User: The target is the ACT domain-containing protein from Azotobacter chroococcum, and the binder is a 94-residue minibinder.
Target sequence: MRIKILCQNRVGLLRDILDLLLESGVDVVRGEVGGEQGEAIYLACPDLVDQQLQALMPRLKGIGGVSEVEPLPGERRCGDADALPGGFSLDGSLGEIVGRFEKAVLQRLLGEYPSSRLLARRLGVSHTTIANKLRQHGLGRE
Starting binder sequence: SRLKKRFEKHTEKFLKKHPGFKLIDEEFDEKYGEYEIDLEDKEGNILRMDVEEEEEKKKKKKKKRRRRVYESFERASPKFLRYAAELVDIFFNN

In silico complex, binder last:
């Protein structure tokens, strides 16, 4: 299971979360600290199940700085695979259509991967490619 | 730059305290104040850090720097997780 922890970051927050999980026998194999405003922690806990998460919920929410803990359902549902994003226009040339989709993807992922290097790694392309695309779509810095 | 040297000092201090880690990659973008590092140890534990600090030359009375800290980590051993927490705290606070 992957979990998203909504939080106000502070010194020691990640340590306190990890100590609680490890103390409770929950393995953590990967994690990310960040989000658009630095208030999200994502943890990959492969052996954690819903019943165990619910049992831990009061203790997790009791950690200073934590406001909410959400299970992530894993991958996108088949519905996302069957349809384009809602409201997505097919007007224009192929380049215009692909460009609008590319911008939407980059804009959404920048909230979780706020640097071009991290975003490039997430998307499987070069850092230079992402930097150029961000600038092209007006999402980069000047 | 002072910002670059400050971030580099943090990395140096961490590596000195934890000699099992090697600095695989280190970059600093002067234009954006963005510092990026990759750390890896011999057990396969991975730490990646991205820190950005916006200069407070804005026309307002805010003199505090706005800092965004991003960390990703991948563990090979459970003891490693405390190093991930230590690194993010170092860059979050300083």
């Amino acid at each position: 299971m992957r979990i998203k922890i909504l939080c106000q970051n502070r010194v020691g927050l990640l340590r306190d979360i990890l100590d609680l999980l490890l103390e409770s026998g929950v393995d953590v194999v990967r994690g990310e600290v960040g989000g658009e405003q630095g208030e999200a922690i994502y943890l990959a806990c492969p052996d954690l199940v819903d019943q165990q998460l619910q049992a831990l919920m009061p203790r997790l929410k009791g950690i200073g700085g934590v406001s909410e803990v959400e299970p992530l359902p894993g991958e996108r549902r088949c519905g996302d695979a069957d349809a384009l994003p809602g409201g997505f226009s097919l007007d224009g040339s192929l380049g215009e259509i692909v460009g609008r989709f590319e911008k939407a993807v980059l804009q959404r992922l920048l909230g979780e991967y706020p640097s071009s290097r991290l975003l490039a790694r997430r998307l499987g392309v070069s850092h230079t490619t992402i930097a150029n695309k961000l600038r092209q779509h007006g999402l980069g810095r000047e | 730059s002072r910002l670059k040297k400050r971030f580099e000092k943090h990395t140096e201090k961490f590596l000195k305290k934890h000699p099992g880690f090697k600095l695989i990659d280190e970059e600093f973008d002067e234009k954006y104040g963005e510092y990026e590092i990759d750390l890896e140890d011999k057990e396969g534990n991975i730490l990646r850090m991205d820190v950005e600090e916006e200069e407070e030359k804005k026309k307002k009375k805010k003199k505090k720097r706005r800092r965004r800290v991003y960390e990703s980590f991948e563990r090979a051993s459970p003891k490693f997780l405390r190093y991930a927490a230590e690194l993010v705290d170092i860059f979050f606070n300083n």
The structures are modelled, and every effect on binding discussed here is read from a computed score of the interface, not from an experiment. The starting binder is the first reference. What's the verdict on E74S + A85G + F92Y?

Expert: Unfavourable, with much weaker binding predicted, so the starting binder stays the reference. In it, Ala85 and Phe92 both sit on the binder's helix 2. Ala85 packs against the target's Leu14 and Arg15, and Phe92 against Asn9 and Arg10. Glu74, on strand 4, only grazes Val29 and Arg30. The model finds no placement of the triple mutant it can trust, so the new contacts are unknown. One plausible factor is Gly85, which gives up a small apolar contact and makes a helix more flexible, but the three mutations can't be separated.

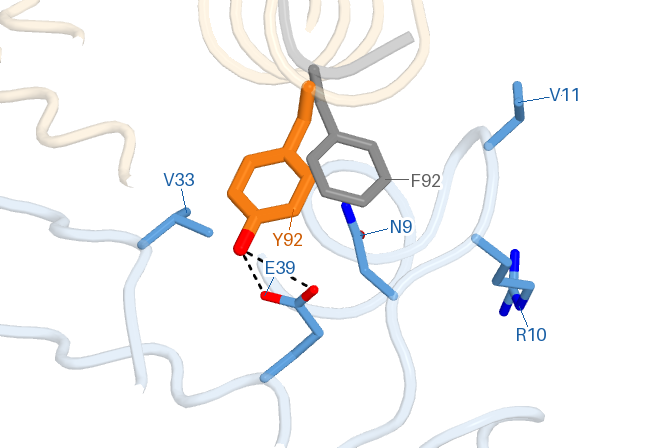
Close-up of F92Y, with the old side chain in gray, the new one in orange and the target's Asn9, Arg10, Val11, Val33 and Glu39 in blue. In every panel, a dashed line is a polar contact in that particular model; some don't hold up in repeat predictions, and the text doesn't count them.

User: Does K13R strengthen the binding of the binder to the target?

Expert: No, binding is predicted to stay about the same, and the reference doesn't change. Lys13 is on helix 1, away from the target, and Arg13 makes no lasting contact either. Elsewhere, the contacts of the binder's Tyr32 and Glu52 with the target's Arg141 disappear, as does the closeness of two positive charges, the binder's Arg48 and the target's Arg121. Since the prediction hardly moves, those outlying contacts probably contribute little.

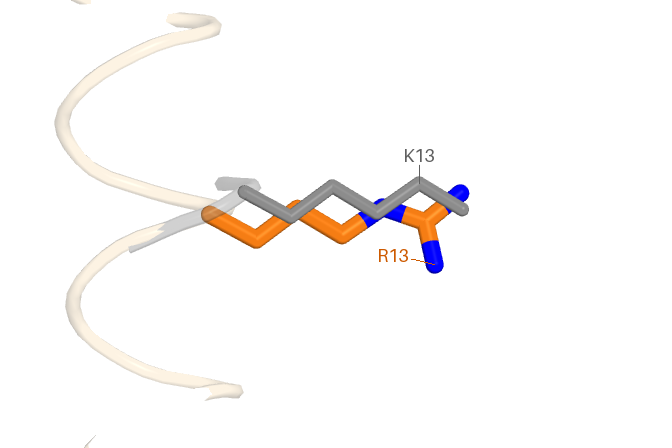
Close-up of K13R, where no target residue is near enough to be drawn.

User: If we introduced L81K into the reference, should we expect the binder to improve?

Expert: No, the prediction is a decline, so the reference stands. Leu81, on helix 2, packs against the target's Leu22, a contact between two apolar side chains. With Lys81 the model no longer settles on a reliable pose. The likely reason is that this arrangement relies on leucine's apolar contact, which a charged side chain replaces poorly.

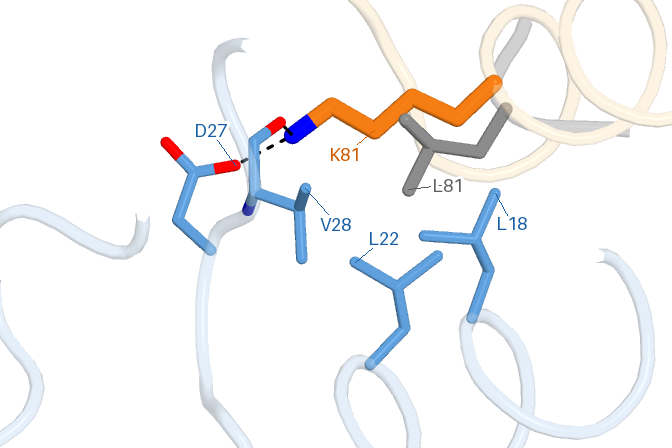
Close-up of L81K with the target's Leu18, Leu22, Asp27 and Val28.

User: Is E52Y + Y70R + S72N likely to strengthen binding?

Expert: No, it probably weakens it, according to the model, and the reference is kept. Tyr70, on strand 4, is a busy residue here: it hydrogen-bonds to the target's Glu32 and packs against Glu32, Val33, Tyr113, Pro114 and Leu118. Glu52, on strand 3, forms a salt bridge with Arg141, while Ser72 lies only at the edge of Gly31 and Glu32. No trustworthy pose emerges for the mutant. Replacing a broad aromatic ring with a charged chain at position 70 may be part of the problem, though the other two mutations could share the blame.

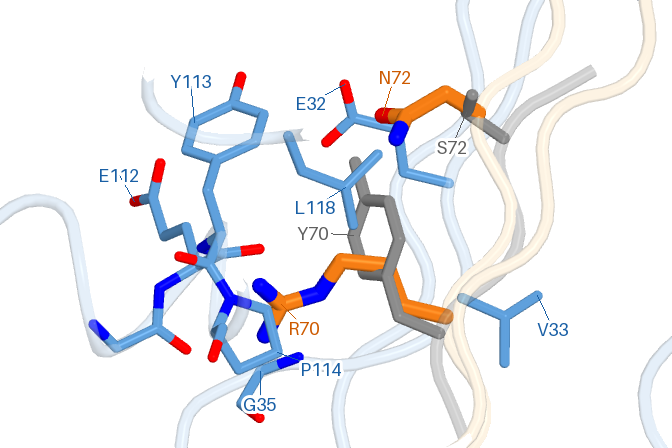
Close-up of Y70R and S72N, laid onto the earlier design's pose, with the target's Glu32, Val33, Gly35, Gly111, Glu112, Tyr113, Pro114 and Leu118.

User: True or false: the L81V variant binds the target less tightly than the reference does.

Expert: True, it is predicted to bind less tightly, and the reference stays put. Valine is apolar like leucine but shorter, and again the model offers no dependable pose. Taken with the lysine result, this suggests that position 81 needs both leucine's apolar character and its reach to meet Leu22 in this arrangement.

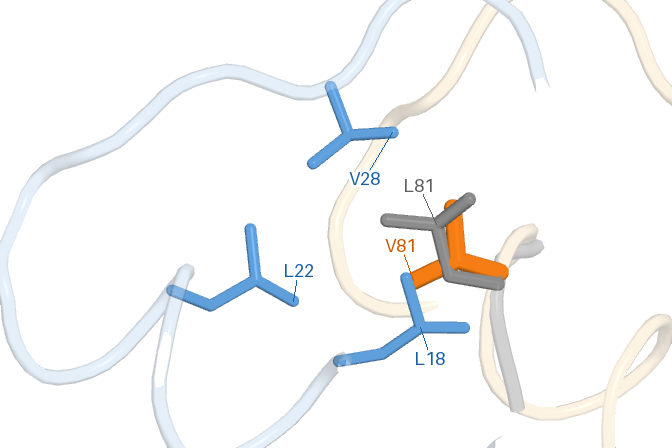
Close-up of L81V with the target's Leu18, Leu22 and Val28.

User: Does F21L + K64R + E71F leave binding unchanged?

Expert: No, predicted binding goes up, and by a large margin, so this triple mutant becomes the new reference. The binder also shifts on the target. Before, Glu71 on strand 4 met the target only through a backbone hydrogen bond with Val33. Now Phe71 packs against Leu14, Arg30 and Gly31 and pairs through its backbone with Gly31, while Val69 takes over the backbone pairing with Val33. Arg64, in a loop, gains a salt bridge with Glu36; position 21 touches nothing before or after. Phe71's new apolar contact is a reasonable candidate for much of the gain, but these mutations came together and none can be credited alone.

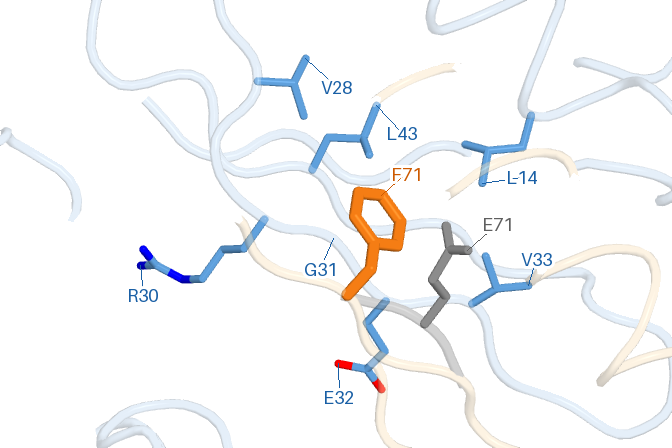
Close-up of E71F with the target's Leu14, Val28, Arg30, Gly31, Glu32, Val33 and Leu43.

User: Position 81 is still leucine in this new reference. What's the verdict on L81K here?

Expert: Favourable: binding is predicted to improve, and the L81K design becomes the reference. In the shifted pose, Leu81 packs against Leu18 and Leu22. Lys81 keeps the contact with Leu22 and adds a salt bridge with Asp27 and a side-chain hydrogen bond to the backbone of Val28. The same mutation was unfavourable in the earlier pose; the difference is probably that lysine's charge now has an acidic partner.

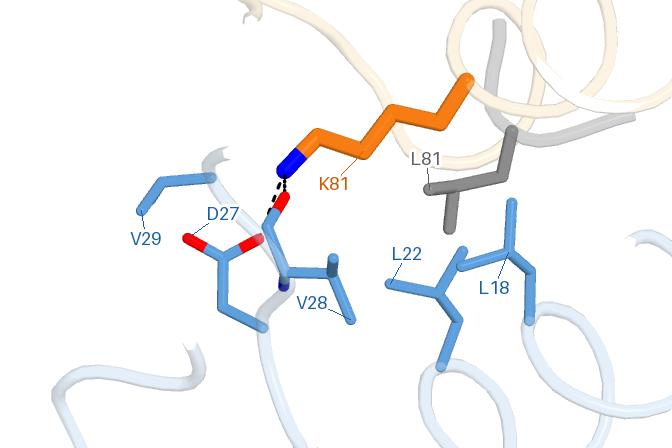
Close-up of L81K in the shifted pose with the target's Leu18, Leu22, Asp27, Val28 and Val29.

User: Does R82K strengthen the binding of the binder to the target?

Expert: No, binding is expected to stay about the same, and the reference is unchanged. Arg82, the next residue on helix 2, forms a salt bridge with the target's Asp19, and Lys82 forms it too. Either positive side chain seems to do the job.

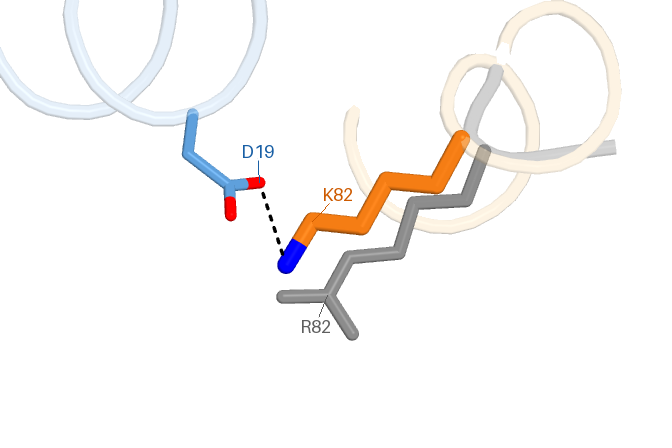
Close-up of R82K with the target's Asp19.

User: If we introduced R48H, should we expect the binder to improve?

Expert: No, no meaningful change is predicted, so the reference remains. Arg48 is on strand 3 and has no lasting contact with the target in this pose, and neither does His48. That absence likely explains the flat result.

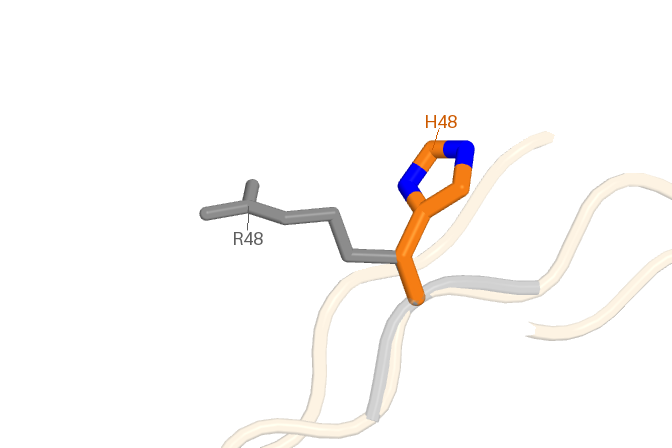
Close-up of R48H, with the old binder laid onto the new pose and no target residue near enough to be drawn.

User: Is R64I likely to strengthen binding?

Expert: No, it's probably neutral by the model's estimate, and the reference keeps Arg64. Ile64 loses the salt bridge and packing with the target's Glu36. Elsewhere, Asp50 gains a hydrogen bond to Ser115 and Tyr70 packs against Pro114, which might offset the loss. Either way, the Arg64 salt bridge doesn't look essential in this reference.

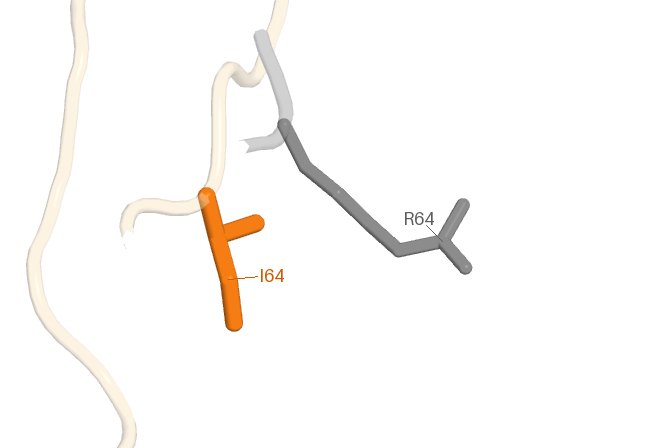
Close-up of R64I, with the old binder laid onto the new pose and no target residue near enough to be drawn.

User: True or false: the E52K variant binds the target less tightly than the reference does.

Expert: False; binding is predicted to be roughly equal, and the reference stays. Glu52 lost its Arg141 partner when the binder shifted, and neither it nor Lys52 has a steady contact now. Reversing the charge probably matters little at a position with no partner.

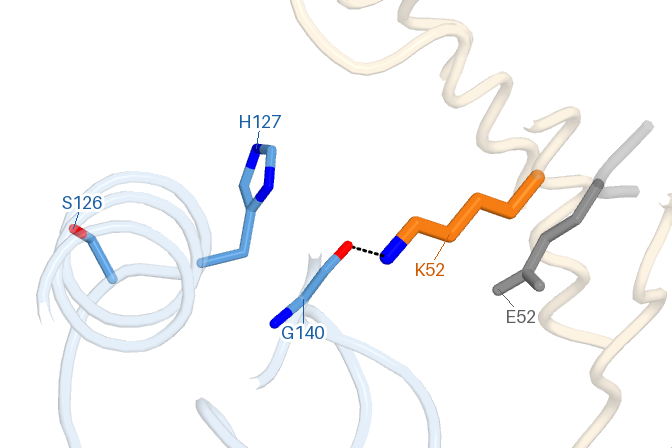
Close-up of E52K with the target's Ser126, His127 and Gly140.

User: Does D50H leave binding unchanged?

Expert: Yes, it is predicted to be unchanged, and the reference carries on. Asp50, on strand 3, has no steady contact in the reference, and His50 only brushes the target's Ser115. So slight a contact is unlikely to add much.

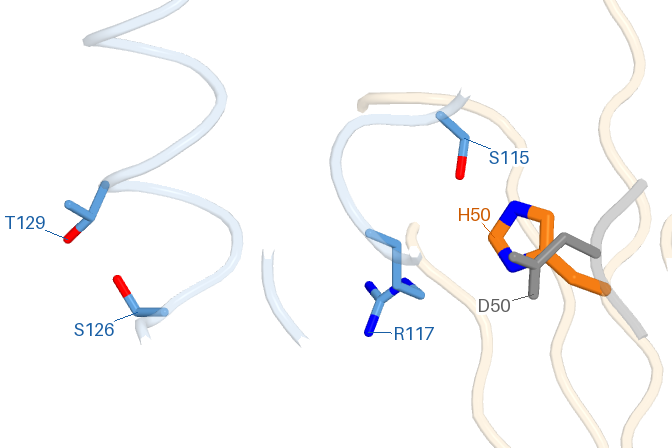
Close-up of D50H with the target's Ser115, Arg117, Ser126 and Thr129.

User: What's the verdict on E52K + Y70I + E86D?

Expert: Neutral; predicted binding is about the same, so the reference isn't replaced. Ile70 still packs against Glu32 and adds Pro114, so in this pose an apolar side chain seems an acceptable stand-in for tyrosine. Asp86, on helix 2, forms a salt bridge with Arg15 that Glu86 lacks, and Lys52 just reaches Pro114. Asp25 and Asp50 also pick up contacts, with Arg117 and Ser115. The contacts don't show why these additions bring no overall gain.

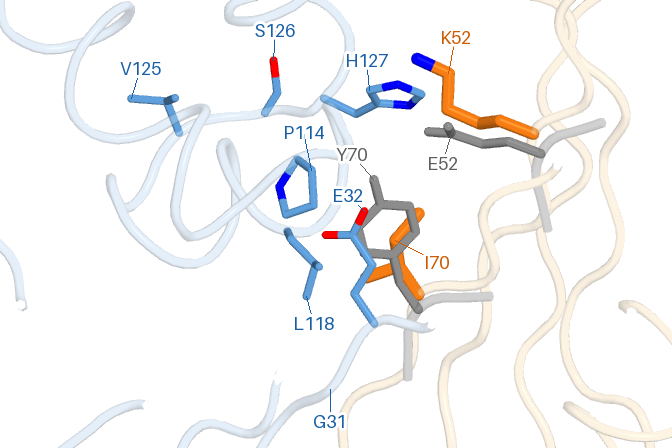
Close-up of Y70I and E52K with the target's Gly31, Glu32, Pro114, Leu118, Val125, Ser126 and His127.

User: Does D89V strengthen the binding of the binder to the target?

Expert: No, binding is predicted to get weaker, and the reference keeps Asp89. This helix 2 residue packs against the target's Val11, and its side chain hydrogen-bonds to the backbone of Gly12. Val89 holds neither contact. New contacts from Asp50 to Ser115 and from Arg66 to Glu36 don't make up for it. The likely cause is the lost hydrogen bond, which valine's apolar side chain cannot make.

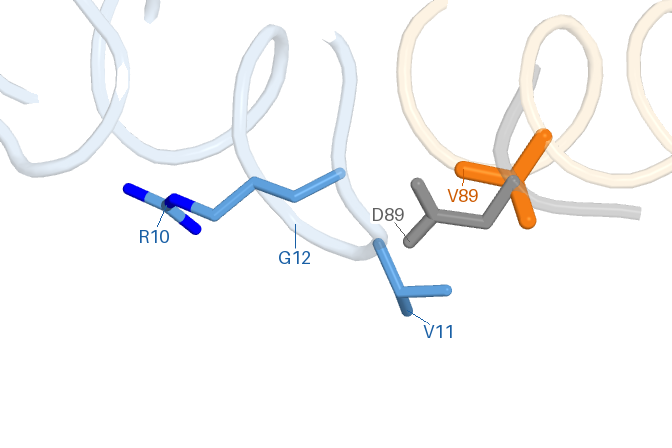
Close-up of D89V with the target's Arg10, Val11 and Gly12.

User: If we introduced E34Q + V69R + A85M, should we expect the binder to improve?

Expert: No, a large decline is predicted, so the reference holds. On paper several contacts grow. Gln34, on strand 2, hydrogen-bonds to Ser116 and His127, and Arg69 keeps the backbone bond to Val33 while packing against it. Met85 trades Leu14 for Leu18 and keeps Arg15. Meanwhile, Pro78 loses Leu22 and Val88 loses Val33. Bulkier side chains at 69 and 85 may disturb the fit, but that's tentative, and the mutations aren't separated.

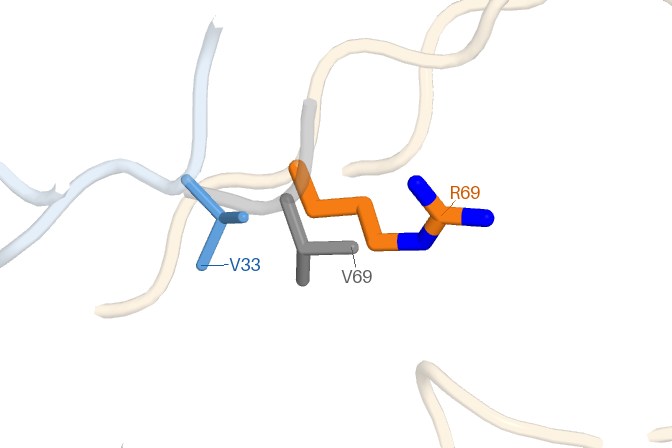
Close-up of V69R with the target's Val33.

User: Is Y32Q + R68N + D89L likely to strengthen binding?

Expert: No, it probably weakens it, the model suggests, and the reference stays. Leu89 still packs against Val11 but loses the hydrogen bond to the backbone of Gly12, just as valine did. That loss is the likeliest reason, although the other two mutations came along. Those change little: Gln32 skims Arg135, and Asn68, like Arg68, stays at the margins of Glu32, Val33 and Gly34.

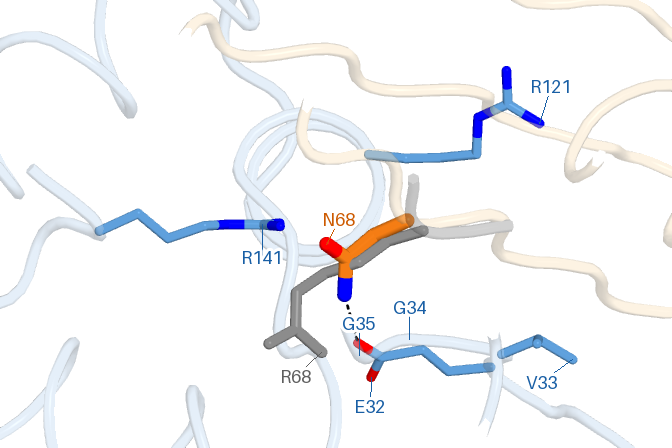
Close-up of R68N with the target's Glu32, Val33, Gly34, Gly35, Arg121 and Arg141.

User: True or false: the R48E + M49I + K81L variant binds the target less tightly than the reference does.

Expert: True, it is predicted to bind less tightly, and the reference keeps Lys81. Glu48 gains salt bridges with Arg117 and Arg121, and position 49 touches nothing. Leu81 packs against Leu18 and Leu22 but gives up the salt bridge with Asp27 and the hydrogen bond to Val28's backbone. That loss probably outweighs the new charge pairs, in keeping with the gain when lysine arrived, though this step doesn't isolate it.

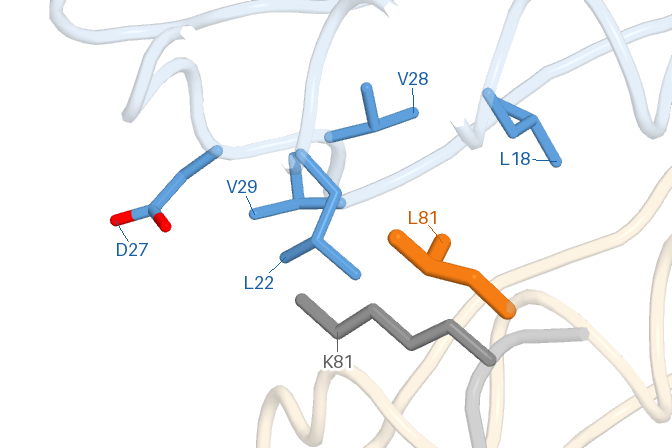
Close-up of K81L with the target's Leu18, Leu22, Asp27, Val28 and Val29.

User: Does Y32G + E52Q + V69W leave binding unchanged?

Expert: No, predicted binding goes down, and sharply, so the reference is retained. Positions 32 and 52 have no steady contact before or after. Trp69 keeps the backbone bond to Val33 and even packs against it, so the listed contacts don't explain the drop. As with Arg69, a side chain much larger than valine may fit badly there, but each was tested only in company.

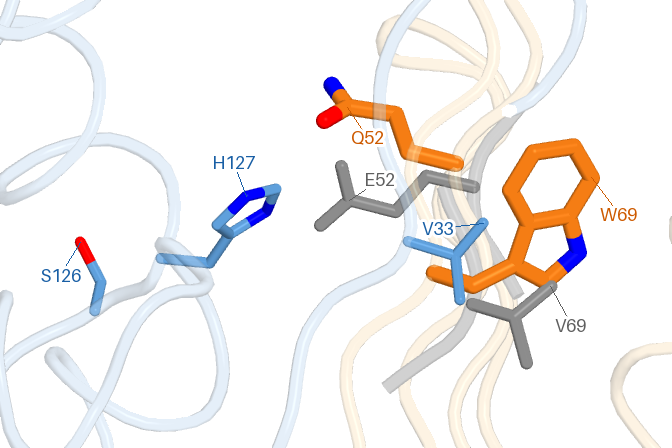
Close-up of V69W and E52Q with the target's Val33, Ser126 and His127.

User: Which design stands at the end?

Expert: The reference set by the second L81K step, which carries F21L + K64R + E71F + L81K relative to the starting binder. It is predicted to bind far better than that start, and its modelled interface is a confident one.
Final binder sequence: SRLKKRFEKHTEKFLKKHPGLKLIDEEFDEKYGEYEIDLEDKEGNILRMDVEEEEEKKKKKKKRRRRRVYFSFERASPKFKRYAAELVDIFFNN

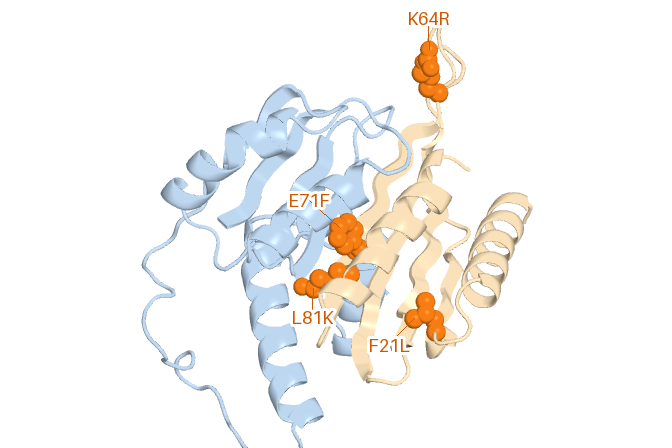
The whole final complex, with the target in pale blue, the binder in pale orange and the side chains that differ from the start as orange spheres.

User: So what does this target want from a binder?

Expert: The predictions favor a strand and a helix working together. On strand 4, the backbones of Val69, Phe71 and Phe73 pair with the target's Val33, Gly31 and Val29. Position 71 suits a large apolar side chain against Leu14, Arg30 and Gly31, though Phe71 arrived with two other mutations. Position 69 is best left as valine: arginine and tryptophan both appeared in sharply worse combinations. Position 70 tolerates tyrosine or isoleucine in the final pose.

On helix 2, position 81 wants a lysine that can reach Asp27 and Val28's backbone, but only in the shifted pose; in the original one, leucine was preferred. Position 82 needs a positive charge for Asp19, and arginine or lysine will serve. Position 89 should keep aspartate for the backbone of Gly12, since valine and leucine both came out worse. Ala85 is safest kept small but not reduced to glycine, a cautious reading because both replacements were tested in groups.

Positions 13, 48, 50, 52 and 64 each accepted a single mutation with little predicted effect, so they are poor places to look for large gains. What to avoid is losing a matched polar contact on helix 2, or counting new contacts at the edge as progress: several variants gained them and were still predicted to bind no better, or worse.